# Tuning a minibinder against a cupin protein

The starting design is a 65-residue minibinder that rests two helices against a cupin type-2 domain-containing protein from Synechococcales.

Target: MPDLTSTPPLPSGPLPSVQSPSRPCPSLPDALGPLLQRMAPHQPAQPEASVCLWRPGAEPGEGQLRYANRDAKRGIDFCVEDNPFAAEVLDPRVVRIAPGACNEKHRHAHESLFVVLSGSAEIQIGDQTHRLERGAVAFVPRWVVHQTCNPSEQQPLMLLAITDFGLTSTVLGDYDARTRLRHNGEDVA

Starting design: SAILEGRLDQIERMIDAGNVPNPWLMRTILYILYQSLEVDGDERLAARAQRLIARAEAIIAEREQ

Co-folded model of the target and the binder:
Amino acid sequence: MPDLTSTPPLPSGPLPSVQSPSRPCPSLPDALGPLLQRMAPHQPAQPEASVCLWRPGAEPGEGQLRYANRDAKRGIDFCVEDNPFAAEVLDPRVVRIAPGACNEKHRHAHESLFVVLSGSAEIQIGDQTHRLERGAVAFVPRWVVHQTCNPSEQQPLMLLAITDFGLTSTVLGDYDARTRLRHNGEDVA
Amino acid sequence: SAILEGRLDQIERMIDAGNVPNPWLMRTILYILYQSLEVDGDERLAARAQRLIARAEAIIAEREQ
């Protein structure tokens, strides 16, 4: 997915067999200065509706794919769809998890808020697992290990994931583009 | 790591130059770096991040007077 901006998602599909090119990160003053300027009091322009409104598709494939992974041996089968916003801090995504499957167990510097849009979720947060139904909200603090599974064998799970990855990518560069899960001996990209 | 060390270098240069228009945000940024350095097990750079946090907190304290 080479059309990425400051949040480069990995291409969908199997583990990469081709080296992904390293994308230069802007220096912290170059990335942080404009953010601080926009946070100061000012008279902003009226934003266009097309950068303010989003209706995620009800069906898989209706949104722009950011990332997907399947690993039947580990029960992993999910995809992540992009949002259309030009957001600086918030990085909302739609996560779809196949029946009976999970996303990858991971941890990262960005904090995450999950809203169940359809289906049901079982979410591990740290050492506890929680069942969430449609409309429920979960929060995962920075660096807390988490994994979401779909307990239904029939119905897909659709989540809205809202993170501050725009902030952590500004602060940490590409460091937070990958999970740092090491205590199970696994590191996922 | 080299990325995280480079970010600390840049922040320290900003603080040294008096270029800290929002020290509360700088403190948040430094906490994000500090946590990441602790996850990496880099005690030396984590301690450096803590010293920079103290500098940001001193700026906050002065402005709140």

The binder's first helix lies along the target loop around Leu28. Its second crosses a largely hydrophobic surface that includes target Leu32, Val171 and Leu172, reaching Trp143 and Tyr175. All structures and binding outcomes here are computer predictions, not measurements.

## Trial 1: Q35V

Binder Gln35, in the second helix, rests against target Trp143. What happens with valine there?

Prediction: A large loss, with no reliable pose for the complex. A short, branched side chain may lack glutamine's reach toward the ring.

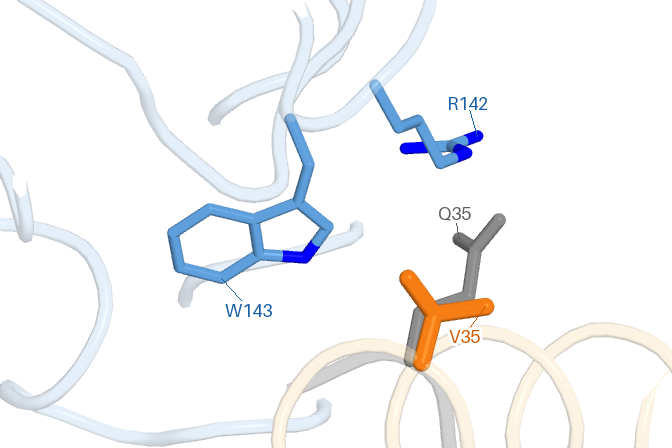
Q35V overlaid on the template pose, with the old side chain gray, the new one orange, and target Arg142 and Trp143 blue. The close-ups each come from a single predicted structure, whose polar contacts are dashed; the text goes by what most predictions agree on, which may be fewer bonds.

## Trial 2: L4Q, I29L and I32S

Binder Leu4 touches target Tyr175, binder Ile29 meets target Leu32 and Val171, and binder Ile32 nestles among target Arg142, Leu167, Thr168, Val171 and Leu172. How do glutamine, leucine and serine fare in their places?

Prediction: Computed binding is sharply reduced, and no convincing pose emerges. Losing the well-surrounded Ile32 is a plausible cause, though it is not tested alone.

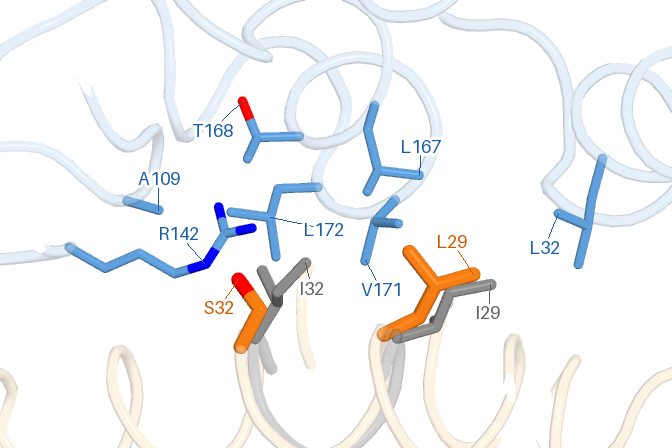
I32S and I29L overlaid on the template pose near target Leu32, Leu167 and Val171.

## Trial 3: R7L

In the first helix, binder Arg7 touches target Leu28 and hydrogen-bonds to the target backbone at Pro26, Thr170 and Val171. What does leucine do here?

Prediction: The predicted loss is large, leaving the binder's placement uncertain. The likely reason is that leucine's side chain cannot form those hydrogen bonds.

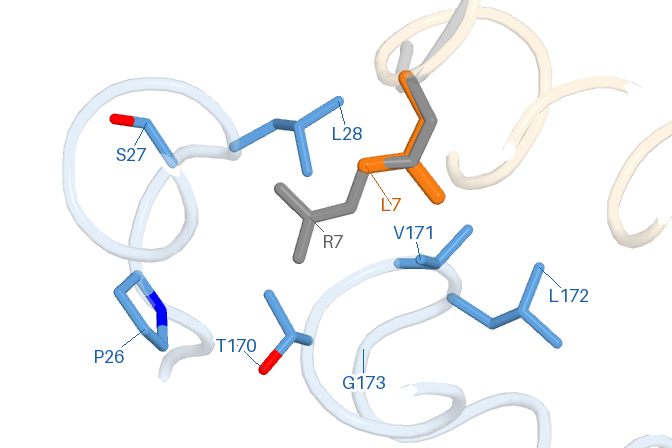
R7L overlaid on the template pose near target Pro26, Thr170 and Val171.

## Trial 4: L4P

Binder Leu4 contacts target Tyr175 from near the start of the first helix. What if it becomes proline?

Prediction: Modelled binding is improved, and this variant becomes the template, the design that later trials build on. Pro4 makes no consistent contact, but the binder repositions. Its Ile3 reaches target Leu172, and its Arg7 and Ile11 reach target Leu32, while some contacts with target Pro26 and Leu28 disappear. Proline is often tolerated in a helix's first turn, and the benefit may come from this new seating.

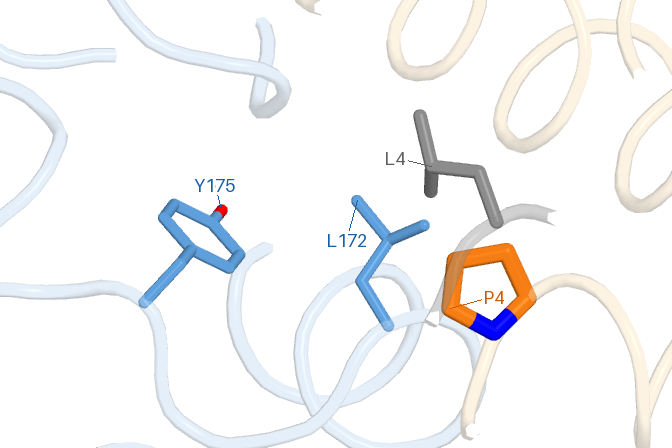
L4P beside target Leu172 and Tyr175.

## Trial 5: S36Y

Binder Ser36, in the second helix, now sits against target Leu172. How does tyrosine compare?

Prediction: A large loss, without a dependable pose. This particular ring may fit poorly in the template, but there are no contacts to show why.

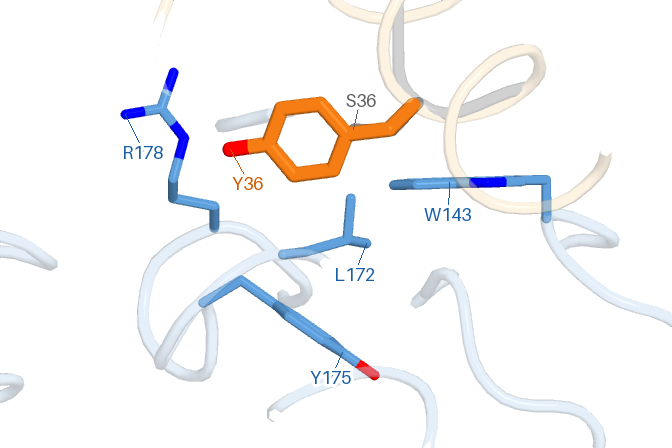
S36Y overlaid on the template pose near target Trp143, Leu172 and Tyr175.

## Trial 6: Q10M

Binder Gln10, in the first helix, only grazes the target from Leu28 to Leu32. What does methionine bring?

Prediction: Expected binding is greatly reduced. Met10 contacts target Leu32, but the pose moves, binder Ile11 leaves that same leucine, and binder Asn19 loses a hydrogen bond to target Gln37. The new contact may come at the expense of existing packing.

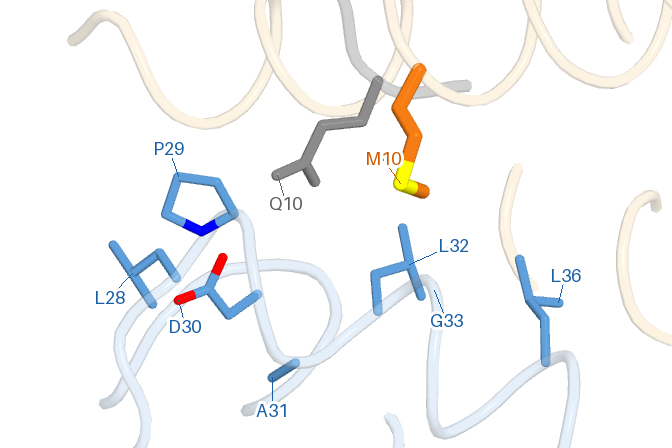
Q10M beside target Leu28 through Gly33.

## Trial 7: L25M and S36W

In the second helix, binder Leu25 touches target Leu35, Leu36 and Met39, while binder Ser36 meets target Leu172. What follows from methionine and tryptophan, respectively?

Prediction: Computed binding is essentially unchanged, so the template stays. In a shifted pose, Met25 keeps target Leu36 and Met39, and Trp36 contacts target Trp143, Leu172, Tyr175 and Arg178. Binder Arg7 gains a hydrogen bond to the target's Pro29 backbone, while binder Asn19 loses its bond. Position 36 can evidently hold a large ring in this combination, so size alone does not explain the tyrosine result.

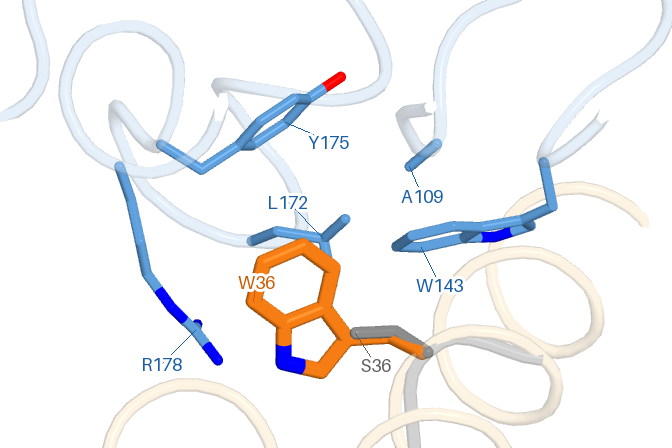
S36W near target Trp143, Leu172, Tyr175 and Arg178, with the old binder overlaid on the new pose.

## Trial 8: I29F

Binder Ile29 lies against target Leu32, Leu36 and Val171. How does phenylalanine suit this spot?

Prediction: A large loss. Phe29 adds target Leu35 and Leu167, and binder Leu33 reaches target Leu172. However, the binder shifts, separating its Met14 from target Leu36 and its Asn19 from target Gln37. The ring may be levering it out of a more favorable position.

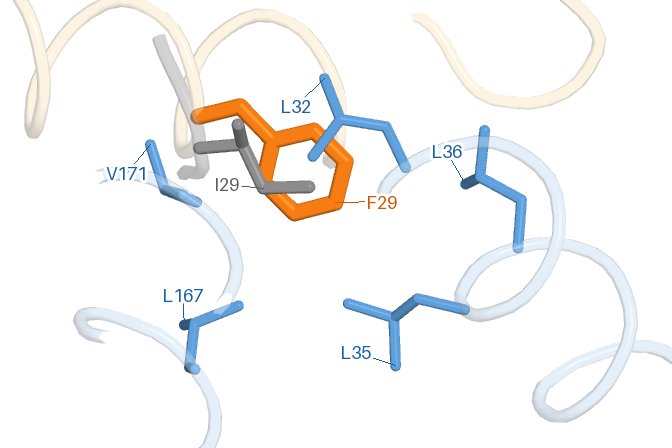
I29F among target Leu32, Leu35, Leu36, Leu167 and Val171.

## Trial 9: Q10E and S36A

Binder Gln10 skims the target around Asp30, and binder Ser36 touches target Leu172. What if they become glutamate and alanine?

Prediction: Modelled binding is improved, and both substitutions join the template. Ala36 keeps the contact with target Leu172. Glu10 hydrogen-bonds to the target backbone at Ala31, Leu32 and Gly33, where a helix begins and exposed NH groups suit a negative charge. This may outweigh repulsion from nearby target Asp30.

Binder Arg13 and Asp40 also form salt bridges with target Asp30 and Arg178, respectively, although binder Asn19 loses its hydrogen bond. Neither substitution can be credited alone.

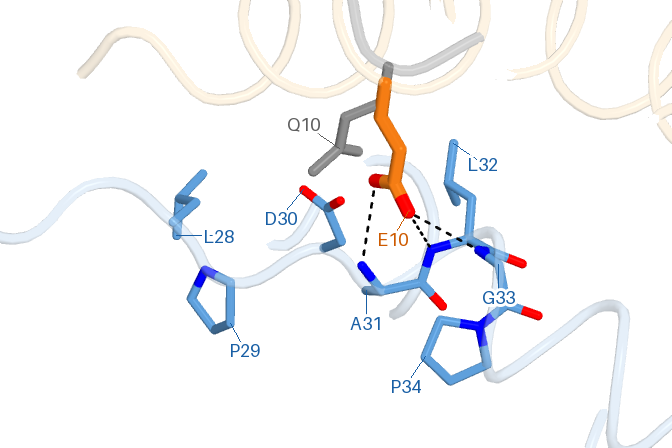
Q10E beside target Asp30, Ala31, Leu32 and Gly33.

## Trial 10: I3V and L25N

Binder Ile3 touches target Gly173 and Asp174, and binder Leu25 covers target Leu36 and Met39. How do valine and asparagine compare?

Prediction: Expected binding is much reduced, with no trustworthy pose. Polar asparagine probably suits the hydrophobic patch poorly, though the shorter valine may contribute.

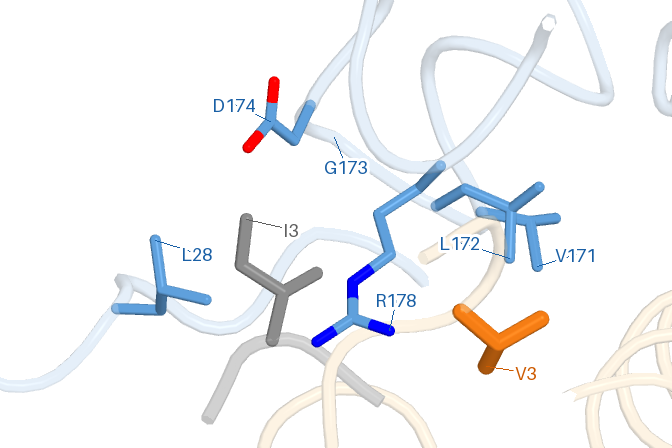
I3V overlaid on the template pose near target Gly173 and Asp174.

## Trial 11: I11T and A36I

Binder Ile11 leans on target Leu32, and binder Ala36 on target Leu172. What is the effect of threonine at 11 and isoleucine at 36?

Prediction: A large loss, and the binder cannot be placed reliably. Added polarity at 11 or branching near the backbone at 36 could be responsible.

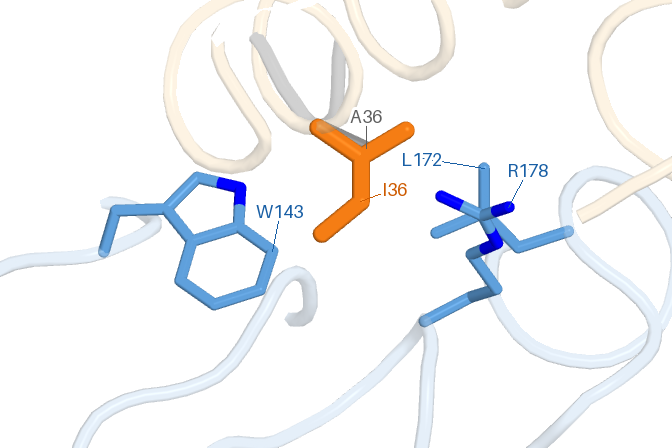
A36I overlaid on the template pose near target Trp143, Leu172 and Arg178.

## Trial 12: R13K and L33K

Binder Arg13 forms a salt bridge with target Asp30, and binder Leu33 touches target Val171. What if both become lysine?

Prediction: Computed binding is strongly reduced, and the pose is uncertain. Position 13 keeps its charge, so placing a charge against the target's valine is the likelier cause.

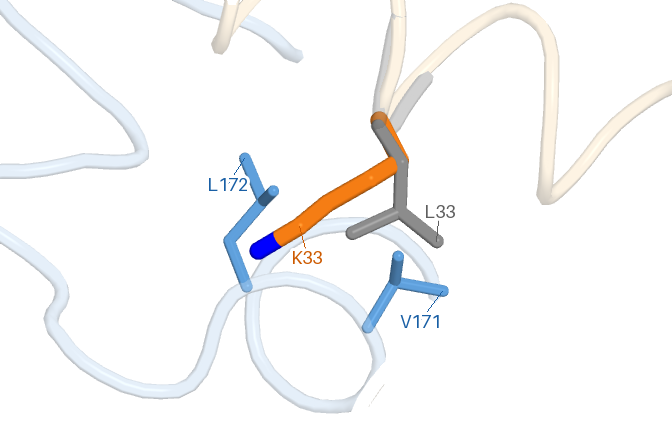
L33K overlaid on the template pose near target Val171 and Leu172.

## Trial 13: S1N, I11A and L25V

Binder Ser1 brushes target Arg178, binder Ile11 meets target Leu32, and binder Leu25 contacts target Leu36 and Met39. How do asparagine, alanine and valine fare?

Prediction: The predicted loss is large, with no clear pose. Shortening two hydrophobic side chains may remove too much packing, but their shares cannot be separated here.

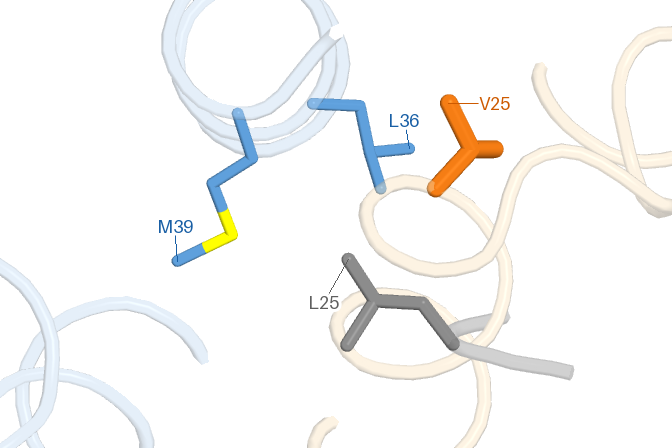
L25V overlaid on the template pose near target Leu36 and Met39.

## Trial 14: E10T and Q35W

Binder Glu10 bonds to the target backbone from Ala31 to Gly33, while binder Gln35 lies against target Arg142 and Trp143. What happens with threonine and tryptophan?

Prediction: Modelled binding is greatly reduced, and no dependable complex appears. Threonine may be too short to reach that backbone, and tryptophan may crowd its neighbors.

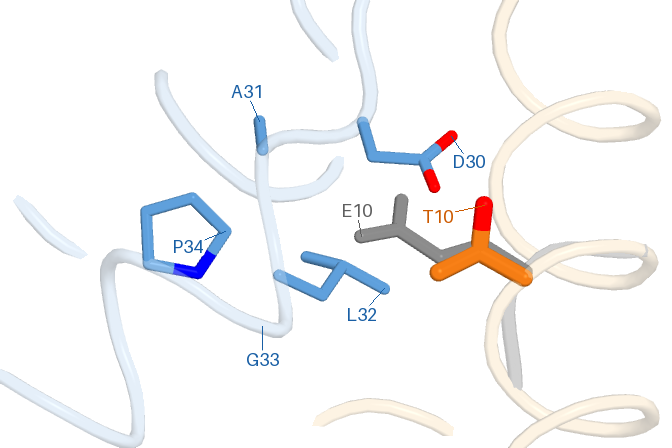
E10T overlaid on the template pose near target Asp30 through Pro34.

## Trial 15: I11K, L25F and Y31F

Binder Ile11 contacts target Leu32, binder Leu25 contacts target Leu36 and Met39, and binder Tyr31 has no consistent target partner. What do lysine and two phenylalanines do?

Prediction: A large loss, with the pose unresolved. A charge at 11 or a rigid ring at 25 might disturb hydrophobic packing, though neither is isolated.

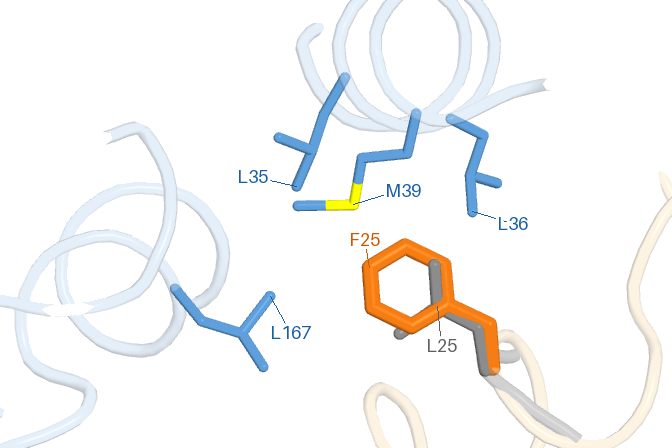
L25F overlaid on the template pose near target Leu35, Leu36, Met39 and Leu167.

## Trial 16: A2K, I3L and I11A

Binder Ala2 makes no lasting target contact, binder Ile3 touches target Gly173 and Asp174, and binder Ile11 meets target Leu32. What if they become lysine, leucine and alanine?

Prediction: Expected binding is improved, and all three are kept. Lys2 grazes target Cys25 and Leu28, while Leu3 settles against target Leu28 and Leu172. Ala11 only brushes target Leu32, which binder Met14 now contacts. This hydrophobic repacking may explain the predicted gain. I11A also appears in trial 13's loss, so the accompanying substitutions matter.

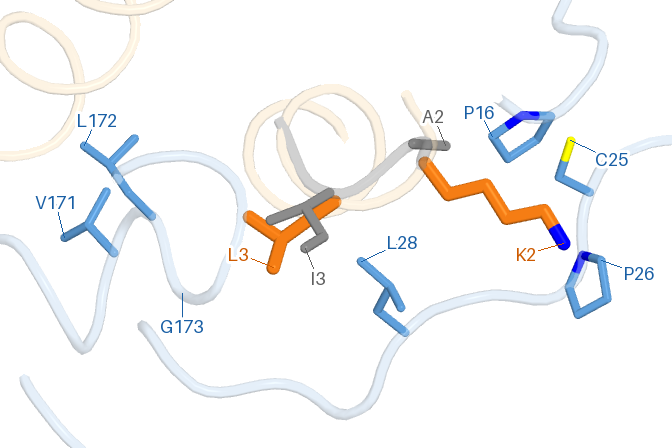
I3L and A2K near target Cys25, Leu28 and Leu172, with the old binder overlaid on the new pose.

## The resulting design

The best design overall comes from trial 16 and carries A2K, I3L, L4P, Q10E, I11A and S36A. Its predicted binding is greatly improved over the start, and its interface is modelled with confidence.

Final design: SKLPEGRLDEAERMIDAGNVPNPWLMRTILYILYQALEVDGDERLAARAQRLIARAEAIIAEREQ

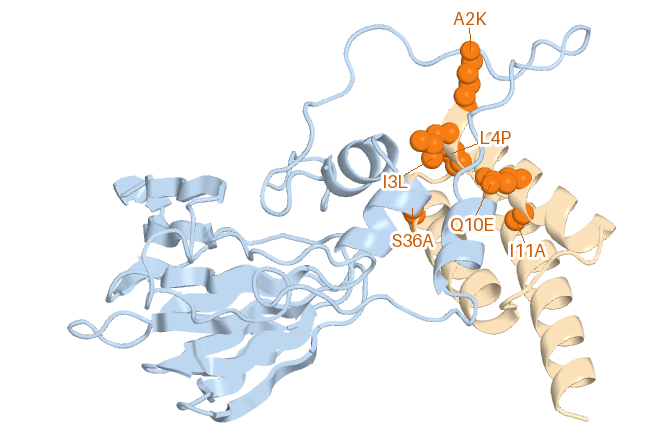
The final complex, with the target pale blue, the binder pale orange and side chains that differ from the start as orange spheres.

## What this target wants from a binder

The predictions favor an aliphatic core on the binder's second helix: Leu25, Ile29, Ile32 and Leu33, covering target Leu32, Leu36, Met39, Leu167, Val171 and Leu172. Binder Leu3 and Met14 extend that surface, and proline is preferred to leucine at position 4.

Around this core, they favor polar side chains that reach the target backbone, namely binder Arg7 and Glu10. Binder Arg13 and Asp40 supply opposite charges for target Asp30 and Arg178, and binder Gln35 lies against target Arg142 and Trp143. Alanine suits binder positions 11 and 36 in this combination.

The clearest things to avoid, each a large predicted loss alone, are R7L, Q10M, I29F, Q35V and S36Y. Combined substitutions also argue against polar or charged residues in the core. Extra contacts from a bigger side chain do not by themselves bring a predicted gain, so judge each by how the whole binder sits.